# A helical minibinder for nematode cyclin-dependent kinase 5

A tyrosine stood on a loop at one end of the site on cell division protein kinase 5 from Rhabditida. Beside it ran helices bearing hydrophobic side chains and scattered acidic ones. The binder, 71 residues long, lay across this surface with two helices.

Target sequence: MVSTPDVLFGAKLYNTSIDMWSAGCIFAEISNAGRPLFPGADVDDQLKRIFKMLGTPTDATWPGLSQLPEFKPMPLYHPSLTIGQVVPNLPARGRDLLQRLLICNPSRRIDAEVALRHDYFSDITDC

Starting binder: QKMSIEELKEEVSKLFTMKFLKYLKKQYKKVLKKIKKNGDAAKYIKKFLKKILKAYIKAKKERDKVLKKLQ

The predicted pose of the binder on its target:
């Protein structure tokens, strides 16, 4: 199970879009020869891996972050890798969708209805 | 009795999340087998994600109906 940054900081599940984050993580994994994007044994390890790739969020980029029940200060990581470097075989439209699924702030994370209309899917019409 | 409405909402959400993650895992295994047998990974990955997103919308609507009844 790949947990979201907001859930790892103690956000209530009924207030989060954890399933969209999970969809993003599995999308990245299958696009990267089955290698998990954020392999982590515990909360601290997973948060570190997430923030090293995506950058450490702040209250400026994520209003209310520091008010989460299990919030703890984390080092200010700057992204060391881009999504394109991790999933180089995913075309540009796919990488764009993946980035929108893996947004740390759940309010800014793409929802499923909008994701289904993304240009990544424009060459298939029926499932 | 002891469980608040907020605690009930959290438990319902946990159950729906667990159910969806089981579905996701099952579908992930199926698409890996299809890629292994047929190749053309890009096409199967795209179809897989679209299927997952459609299933999520349906599951979320069902969860939200249950949560609404708890208010």
């Amino acid at each position: 199970m790949v947990s979201t940054p907001d859930v790892l900081f103690g956000a209530k599940l009924y207030n989060t879009s954890i399933d969209m984050w999970s969809a993003g993580c599995i999308f990245a994994e299958i696009s990267n020869a089955g290698r998990p994007l954020f392999p982590g044994a515990d909360v601290d390890d997973q948060l570190k891996r997430i923030f090293k790739m995506l950058g450490t969020p702040t209250d400026a980029t994520w209003p209310g972050l520091s008010q989460l029940p299990e919030f703890k200060p984390m080092p200010l990581y700057h992204p060391s890798l881009t999504i394109g470097q991790v999933v180089p075989n995913l075309p540009a439209r796919g990488r764009d969708l993946l980035q929108r699924l893996l947004i740390c702030n759940p309010s800014r994370r793409i929802d499923a209805e909008v994701a289904l209309r993304h240009d990544y899917f424009s060459d298939i019409t029926d499932c | 009795q002891k469980m608040s409405i907020e605690e009930l909402k959290e438990e319902v959400s946990k159950l729906f999340t667990m159910k969806f993650l089981k579905y996701l895992k099952k579908q992930y295994k199926k698409v890996l087998k299809k890629i292994k047998k047929n190749g053309d990974a890009a096409k199967y990955i795209k179809k897989f994600l679209k299927k997952i997103l459609k299933a999520y919308i349906k599951a979320k609507k069902e969860r939200d109906k249950v949560l609404k009844k708890l208010q």

All structures and outcomes here were predicted by a model, not measured, and real binding may differ. Each trial applied several mutations together to the working design, the best binder up to that point.

## The target's Tyr14 loop and neighboring helices

Trial 1 combined K9I, Y28F, L53K and R63G. Binder Lys9 had touched target Tyr14, and binder Tyr28 had hydrogen-bonded to target Glu29. Leu53 of the binder had nestled among the target's Met20, Ala115, Leu116 and Phe121, while its Arg63 made little contact. What these mutations produced was far weaker predicted binding. The variant could not be placed reliably, perhaps because a charge had entered a hydrophobic patch, though the lost tyrosine hydroxyl could also have mattered.

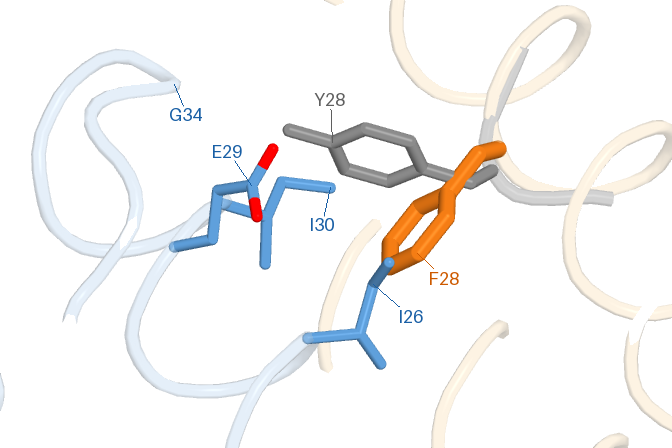
Y28F overlaid on the working design's pose near target Ile26, Glu29 and Ile30, with the old side chain gray, the new one orange and target residues blue. Each close-up shows one of several predicted models, with close polar atoms joined by dashes; the discussion ignores those that don't recur across predictions.

In trial 2, K9Y, K14Q and I52G replaced residues touching target Tyr14, Leu13 and Ala23, respectively. Benchmarked against the working design, the variant ranked lower for predicted binding. The new tyrosine and glutamine kept their partners, but the glycine made no lasting contact. Glycine removes packing and tends to loosen a helix, making it a plausible cause.

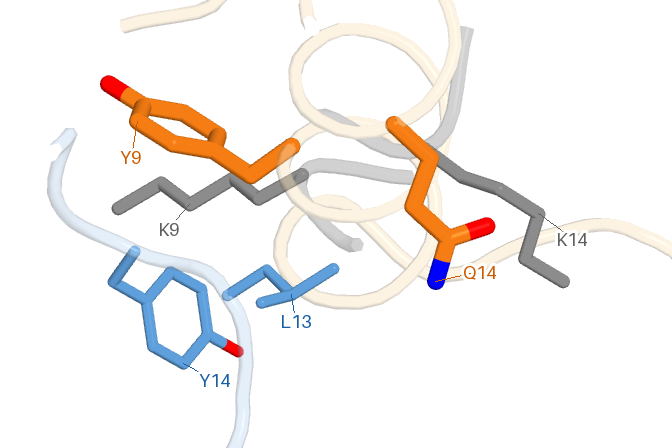
K9Y and K14Q beside target Leu13 and Tyr14.

Trial 3 made F20N, L24I, F48L and K50S. The old residues had rested, in order, on the target's Asp19, Ser22 and Ile26, Ile26 again, and Phe121 and Ile124. Introducing these mutations lowered predicted binding. Binder Asn20 lost its contact, Ile24 gave up target Ser22, Leu48 shifted to target Ile30, and Ser50 no longer reached target Ile124. The mostly smaller side chains probably covered the surface less well.

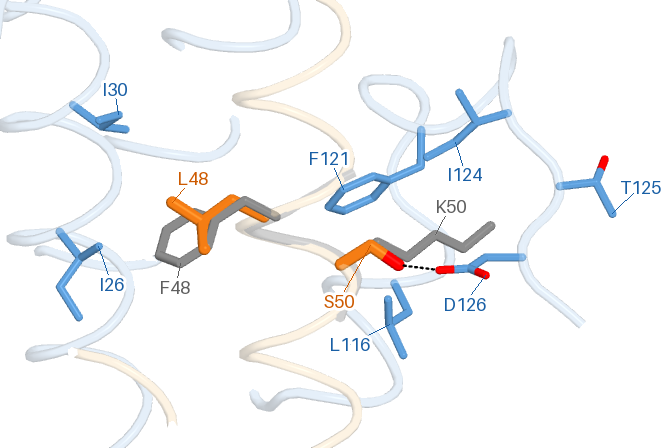
K50S and F48L with target Ile26, Ile30, Phe121 and Ile124.

## Around the target's Ile26, Ile30 and Leu116

Trial 4 introduced tyrosines through L24Y, I45Y and K54Y. Binder Leu24 had lain on target Ser22 and Ile26, Ile45 on target Phe27 and Ile30, and Lys54 on target Leu116. Against the working design, this set likely lost on predicted binding. Binder Tyr24 gained a hydrogen bond to the backbone of target Asp19, but Tyr45 traded target Phe27 for Ser31. The rings may have fitted less closely than the original side chains.

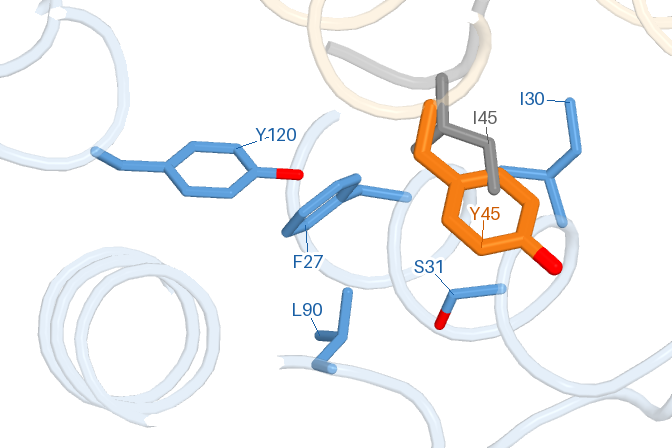
I45Y near target Phe27, Ile30 and Ser31.

Trial 5 tested F20R, V31M and K54V, at positions touching target Asp19, Ile30 and Leu116, respectively. The result was weaker modelled binding. Each replacement kept its partner, although binder Arg20 formed no salt bridge with target Asp19. Binder Glu6 and Lys9 left target Tyr14 as other residues reached it, so the contacts offered no clear explanation.

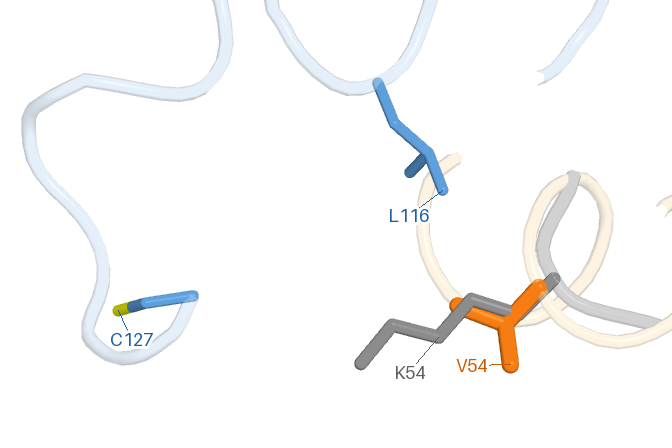
K54V beside target Leu116 and Cys127.

## From the target's Met20 to Phe121

Trial 6 combined I45Y, L53N, Y56F and I57V. Binder Ile45 had touched target Phe27 and Ile30, while binder Leu53, Tyr56 and Ile57 had covered the patch around target Met20, Ala112 and Leu116. Compared with the working design, the variant ranked far lower for predicted binding. No dependable arrangement emerged. A polar asparagine at position 53 seemed a poor match for its hydrophobic surroundings.

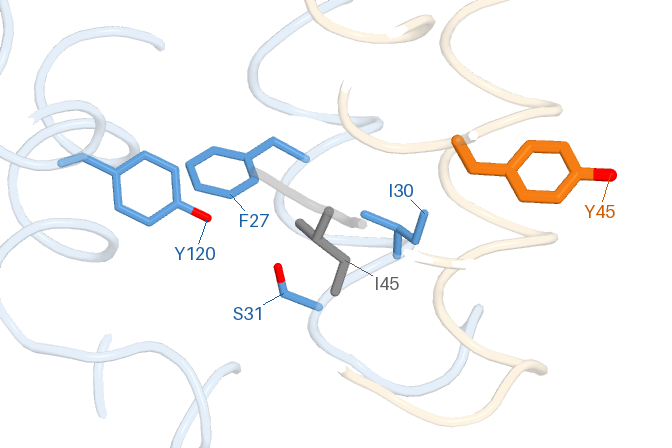
I45Y overlaid on the working design's pose near target Phe27, Ile30 and Tyr120.

Trial 7 made E6R, E10L and L53G. Binder Glu6 had hydrogen-bonded to target Tyr14, Glu10 to the backbone of target Leu13, and Leu53 had packed between target Met20 and Phe121. Introducing these mutations sharply lowered predicted binding. The binder's position became uncertain, possibly because the loop's hydrogen bonds and the leucine's packing were removed together.

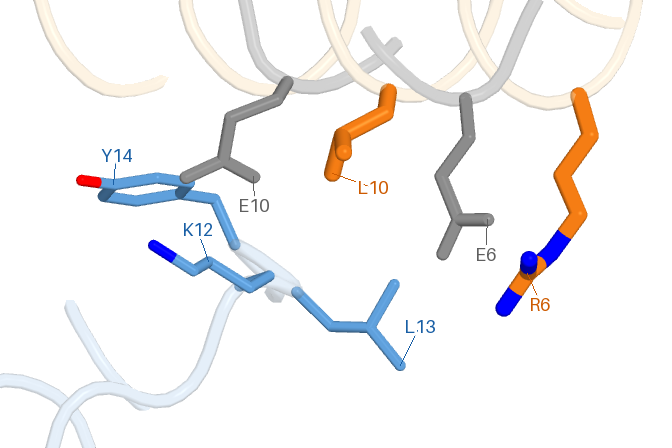
E10L and E6R by target Lys12, Leu13 and Tyr14.

Trial 8 brought in L24F, I45M, K46S and K51I. Binder Leu24 and Ile45 had packed along the target's Ser22 to Ile30 stretch, and binder Lys51 had no regular partner. Binder Lys46 had formed a salt bridge with target Asp123 and a hydrogen bond to the backbone of target Tyr120. Against the working design, the variant likely lost heavily on predicted binding. The new phenylalanine and methionine touched more of the target, but the serine made neither polar link, and binder Val31, Leu32 and Ile35 came away from target Ile30. Those losses probably outweighed the gains.

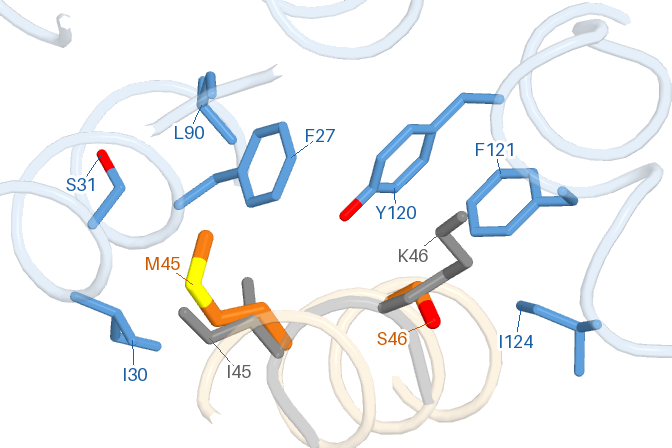
I45M and K46S with target Phe27, Ile30, Tyr120 and Ile124.

Trial 9 tested K37E, F48M and L49M. Binder Lys37 had made no lasting contact, Phe48 had touched target Ile26, and Leu49 had met target Phe27, Tyr120 and Phe121. What this set produced was tighter predicted binding, and it became the working design. Binder Met48 spanned target Ile26 and Ile30, Met49 exchanged target Tyr120 for Ala23, and Glu37 stayed clear. Flexible methionines may have followed the hydrophobic surface better, although no mutation was tested alone.

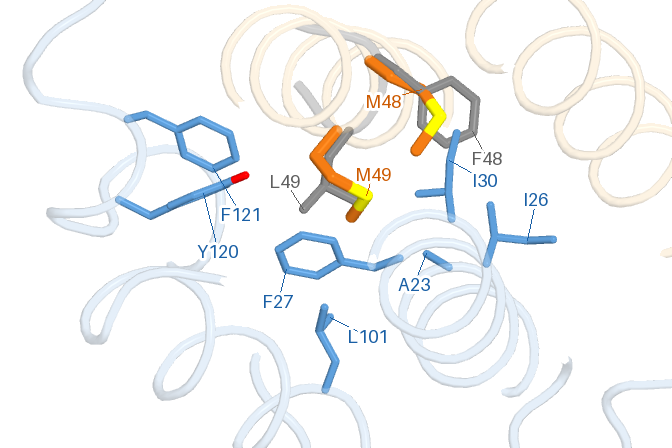
L49M and F48M among target Ala23, Ile26, Phe27, Ile30 and Phe121.

Trial 10 combined E6I, T17R, L21T and L53Y. Binder Glu6 had hydrogen-bonded to target Tyr14, binder Thr17 and Leu21 had only grazed the target, and binder Leu53 had sat among target Met20, Ala112, Ala115, Leu116 and Phe121. Benchmarked against the working design, the variant ranked far lower for predicted binding. The model found no convincing placement. Tyrosine may have been too bulky for a space that suited leucine.

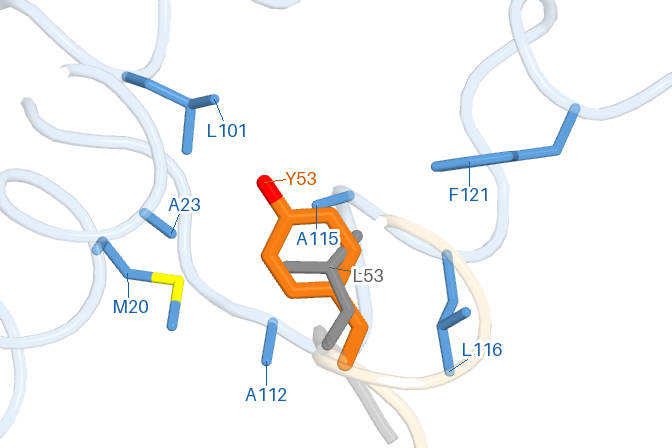
L53Y amid target Met20, Ala115, Leu116 and Phe121.

Trial 11 made T17I, I45F, M49I and K54R. Binder Thr17 had brushed target Ile18 and Asp19, binder Ile45 and Met49 had shared target Phe27, and binder Lys54 had paired with target Asp126. Introducing the set greatly lowered predicted binding. Binder Ile17 reached target Leu13 and Ile18, Phe45 kept its partners, and Arg54 retained the salt bridge. However, binder Ile49 missed target Ala23, and packing on target Ile26 and Ile30 thinned elsewhere. Stiffer side chains may have disturbed the fit, though the contacts hardly explained so large a drop.

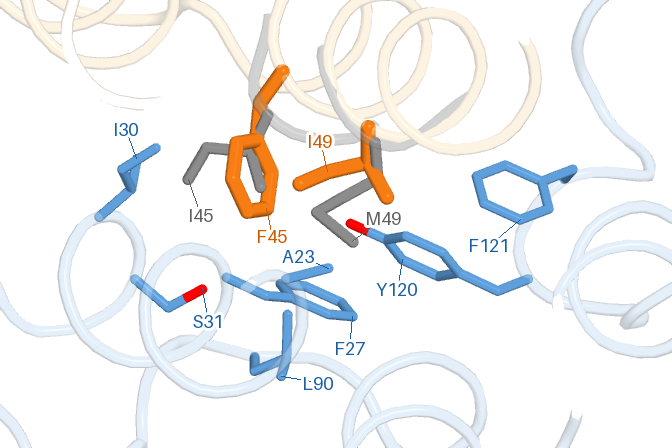
I45F and M49I near target Ala23, Phe27, Ile30 and Phe121.

## The target's Asp19 and Asp126

Trial 12 introduced S13R, T17H, K50H and I57V. Binder Ser13 had touched target Leu13 and Tyr14, and Thr17 had skimmed target Ile18 and Asp19. Binder Lys50 had lain on target Phe121 and Ile124, and Ile57 on target Ala112, Glu113 and Leu116. Against the working design, this variant likely won on predicted binding, and it was carried forward. Binder His17 hydrogen-bonded to target Asp19 and packed on target Tyr14 and Ile18, while His50 added target Leu116 and Asp126. The arginine kept only target Tyr14, and the valine released target Leu116. Histidine's compact, polar ring plausibly suited both mixed surfaces, though the gain belonged to the whole set.

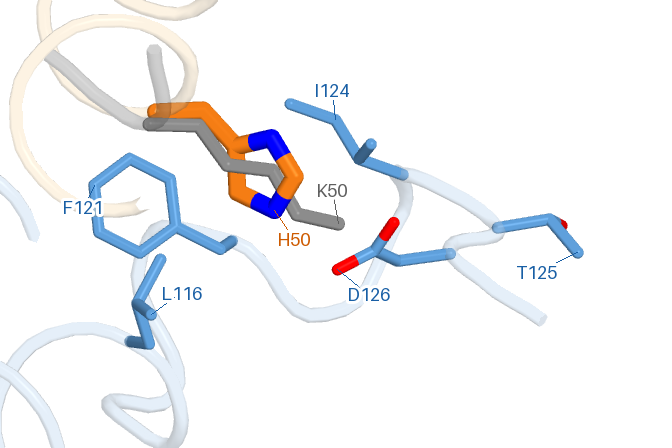
K50H with target Leu116, Phe121, Ile124 and Asp126.

Trial 13 tested K14E, L24E, M48A and R63N. Binder Lys14 had touched target Tyr14, Leu24 target Met1, Ser22, Ala23 and Ile26, and Met48 target Ile30, while Arg63 was barely engaged. The mutations produced weaker predicted binding. Binder Glu24 hydrogen-bonded to target Ser22 and the Ala23 backbone, but Ala48 scarcely reached target Ile30. The new bonds probably could not repay lost packing and a charge beside target Ile26.

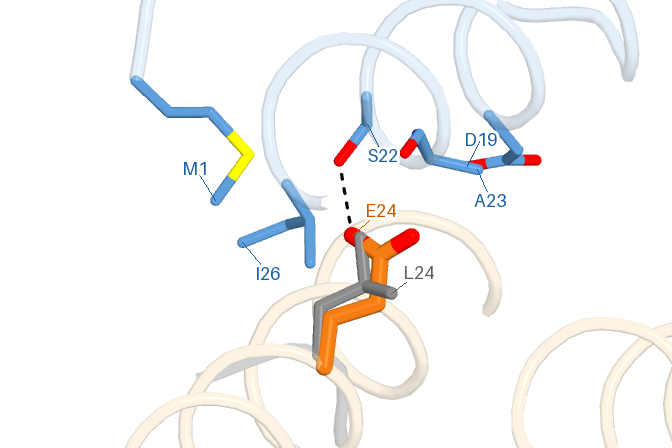
L24E beside target Ser22, Ala23 and Ile26.

Trial 14 combined K47L, Y56N and R63M. Binder Lys47 and Arg63 had made little or no contact, whereas Tyr56 had hydrogen-bonded to target Asp19 and packed on target Thr16, Met20 and Ala112. The variant ranked about equally with the working design for predicted binding and was not adopted. Binder Asn56 kept the hydrogen bond and touched target Met20 and Ala112, suggesting that the ring was dispensable.

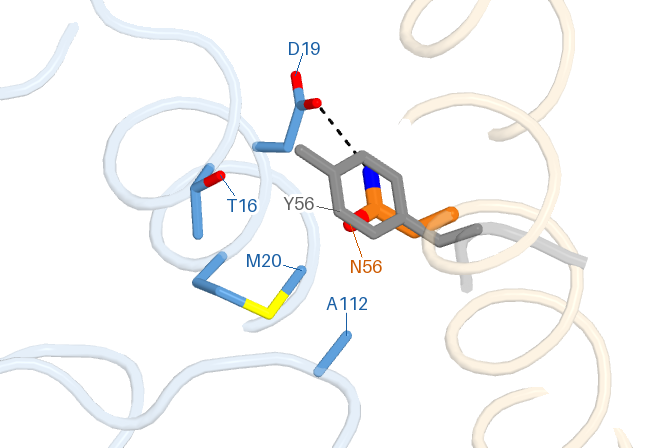
Y56N near target Thr16, Asp19, Met20 and Ala112.

## The target's Ile30, Asp123 and Met1

Trial 15 made L24A, V31T, I45E and K54Y. Binder Leu24 had packed around target Ile26, binder Val31 and Ile45 on target Ile30, and binder Lys54 had paired with target Asp126. Introducing these mutations lowered predicted binding. The alanine barely met the target, the threonine stayed on target Ile30, the glutamate left target Phe27 and hydrogen-bonded to target Ser31, and the salt bridge to target Asp126 vanished. A hydrogen bond again seemed a poor exchange for hydrophobic cover.

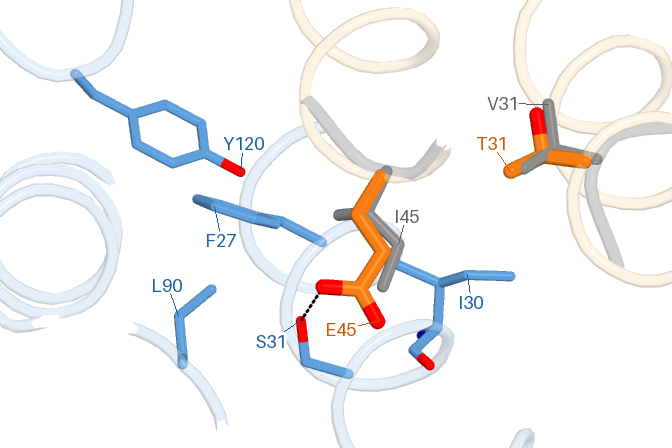
I45E and V31T by target Phe27, Ile30 and Ser31.

Trial 16 tested F16L, I35L, A42G and K46R. Binder Phe16 and Ala42 had been marginal, Ile35 had touched target Ile30, and Lys46 had linked to target Asp123 and the Tyr120 backbone. Against the working design, the variant likely tied on predicted binding and was set aside. Binder Leu35 stayed on target Ile30, and Arg46 kept the salt bridge without the backbone bond, suggesting that either long, positive side chain could serve.

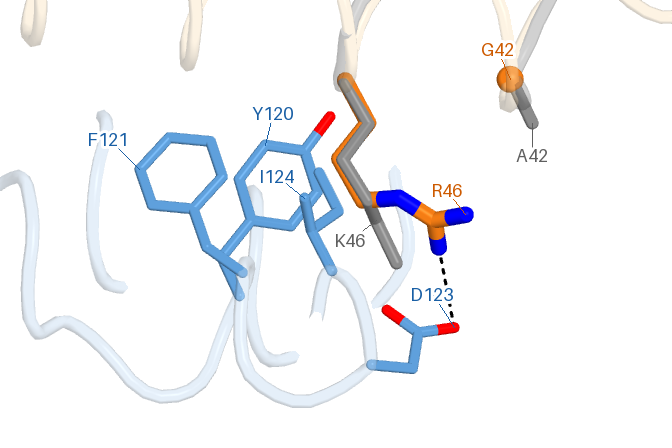
K46R and A42G with target Tyr120, Phe121, Asp123 and Ile124.

Trial 17 combined M3L, L21M and K29R. Of the old residues, only Leu21 had a steady partner, target Met1. Predicted binding was essentially unaltered, and the working design stayed. Binder Met21 added target Ser22 while the other two remained clear, as might be expected of conservative changes at the periphery.

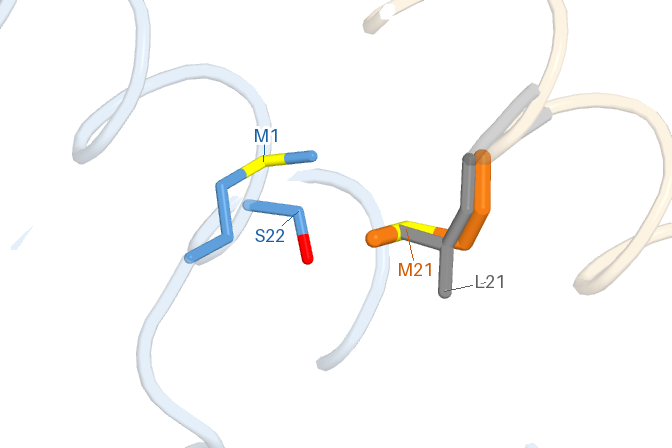
L21M beside target Met1 and Ser22.

## The interface as a whole

The best design came from trial 12. It carried S13R, T17H, K37E, F48M, L49M, K50H and I57V, had a confidently modelled interface, and was predicted to bind better than the start.

Final binder: QKMSIEELKEEVRKLFHMKFLKYLKKQYKKVLKKIKENGDAAKYIKKMMHKILKAYVKAKKERDKVLKKLQ

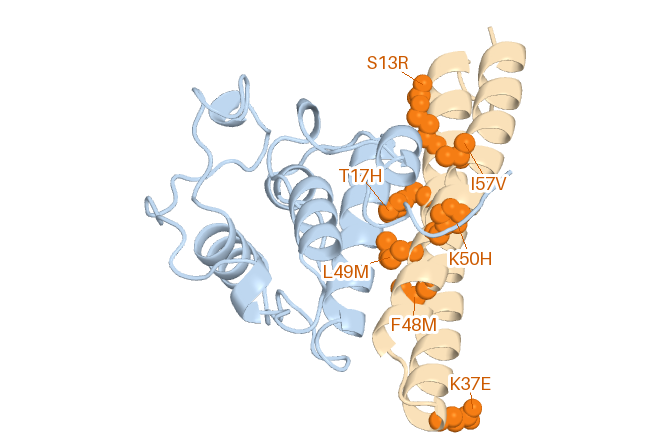
The final complex, with the target pale blue, the binder pale orange and side chains that differed from the start as orange spheres.

The predictions favored a closely fitted hydrophobic center, although grouped mutations left each position's role an inference. Binder Leu53, against target Met20, Leu116 and Phe121, had the strongest case, since every variant replacing it lost a reliable pose. Binder Leu24 and Ile45 also appeared to need medium, aliphatic side chains, as no set that changed either held its ground. Methionines at binder positions 48 and 49 suited the surface around target Phe27 and Ile30.

Around that center, the predictions favored histidines at binder positions 17 and 50, lysine or arginine at 46 facing target Asp123, lysine at 54 facing target Asp126, and a hydrogen-bond donor at 56 facing target Asp19. They weighed against putting charges, glycine or bulky rings in place of the central aliphatic residues, and against trading hydrophobic packing for an extra hydrogen bond.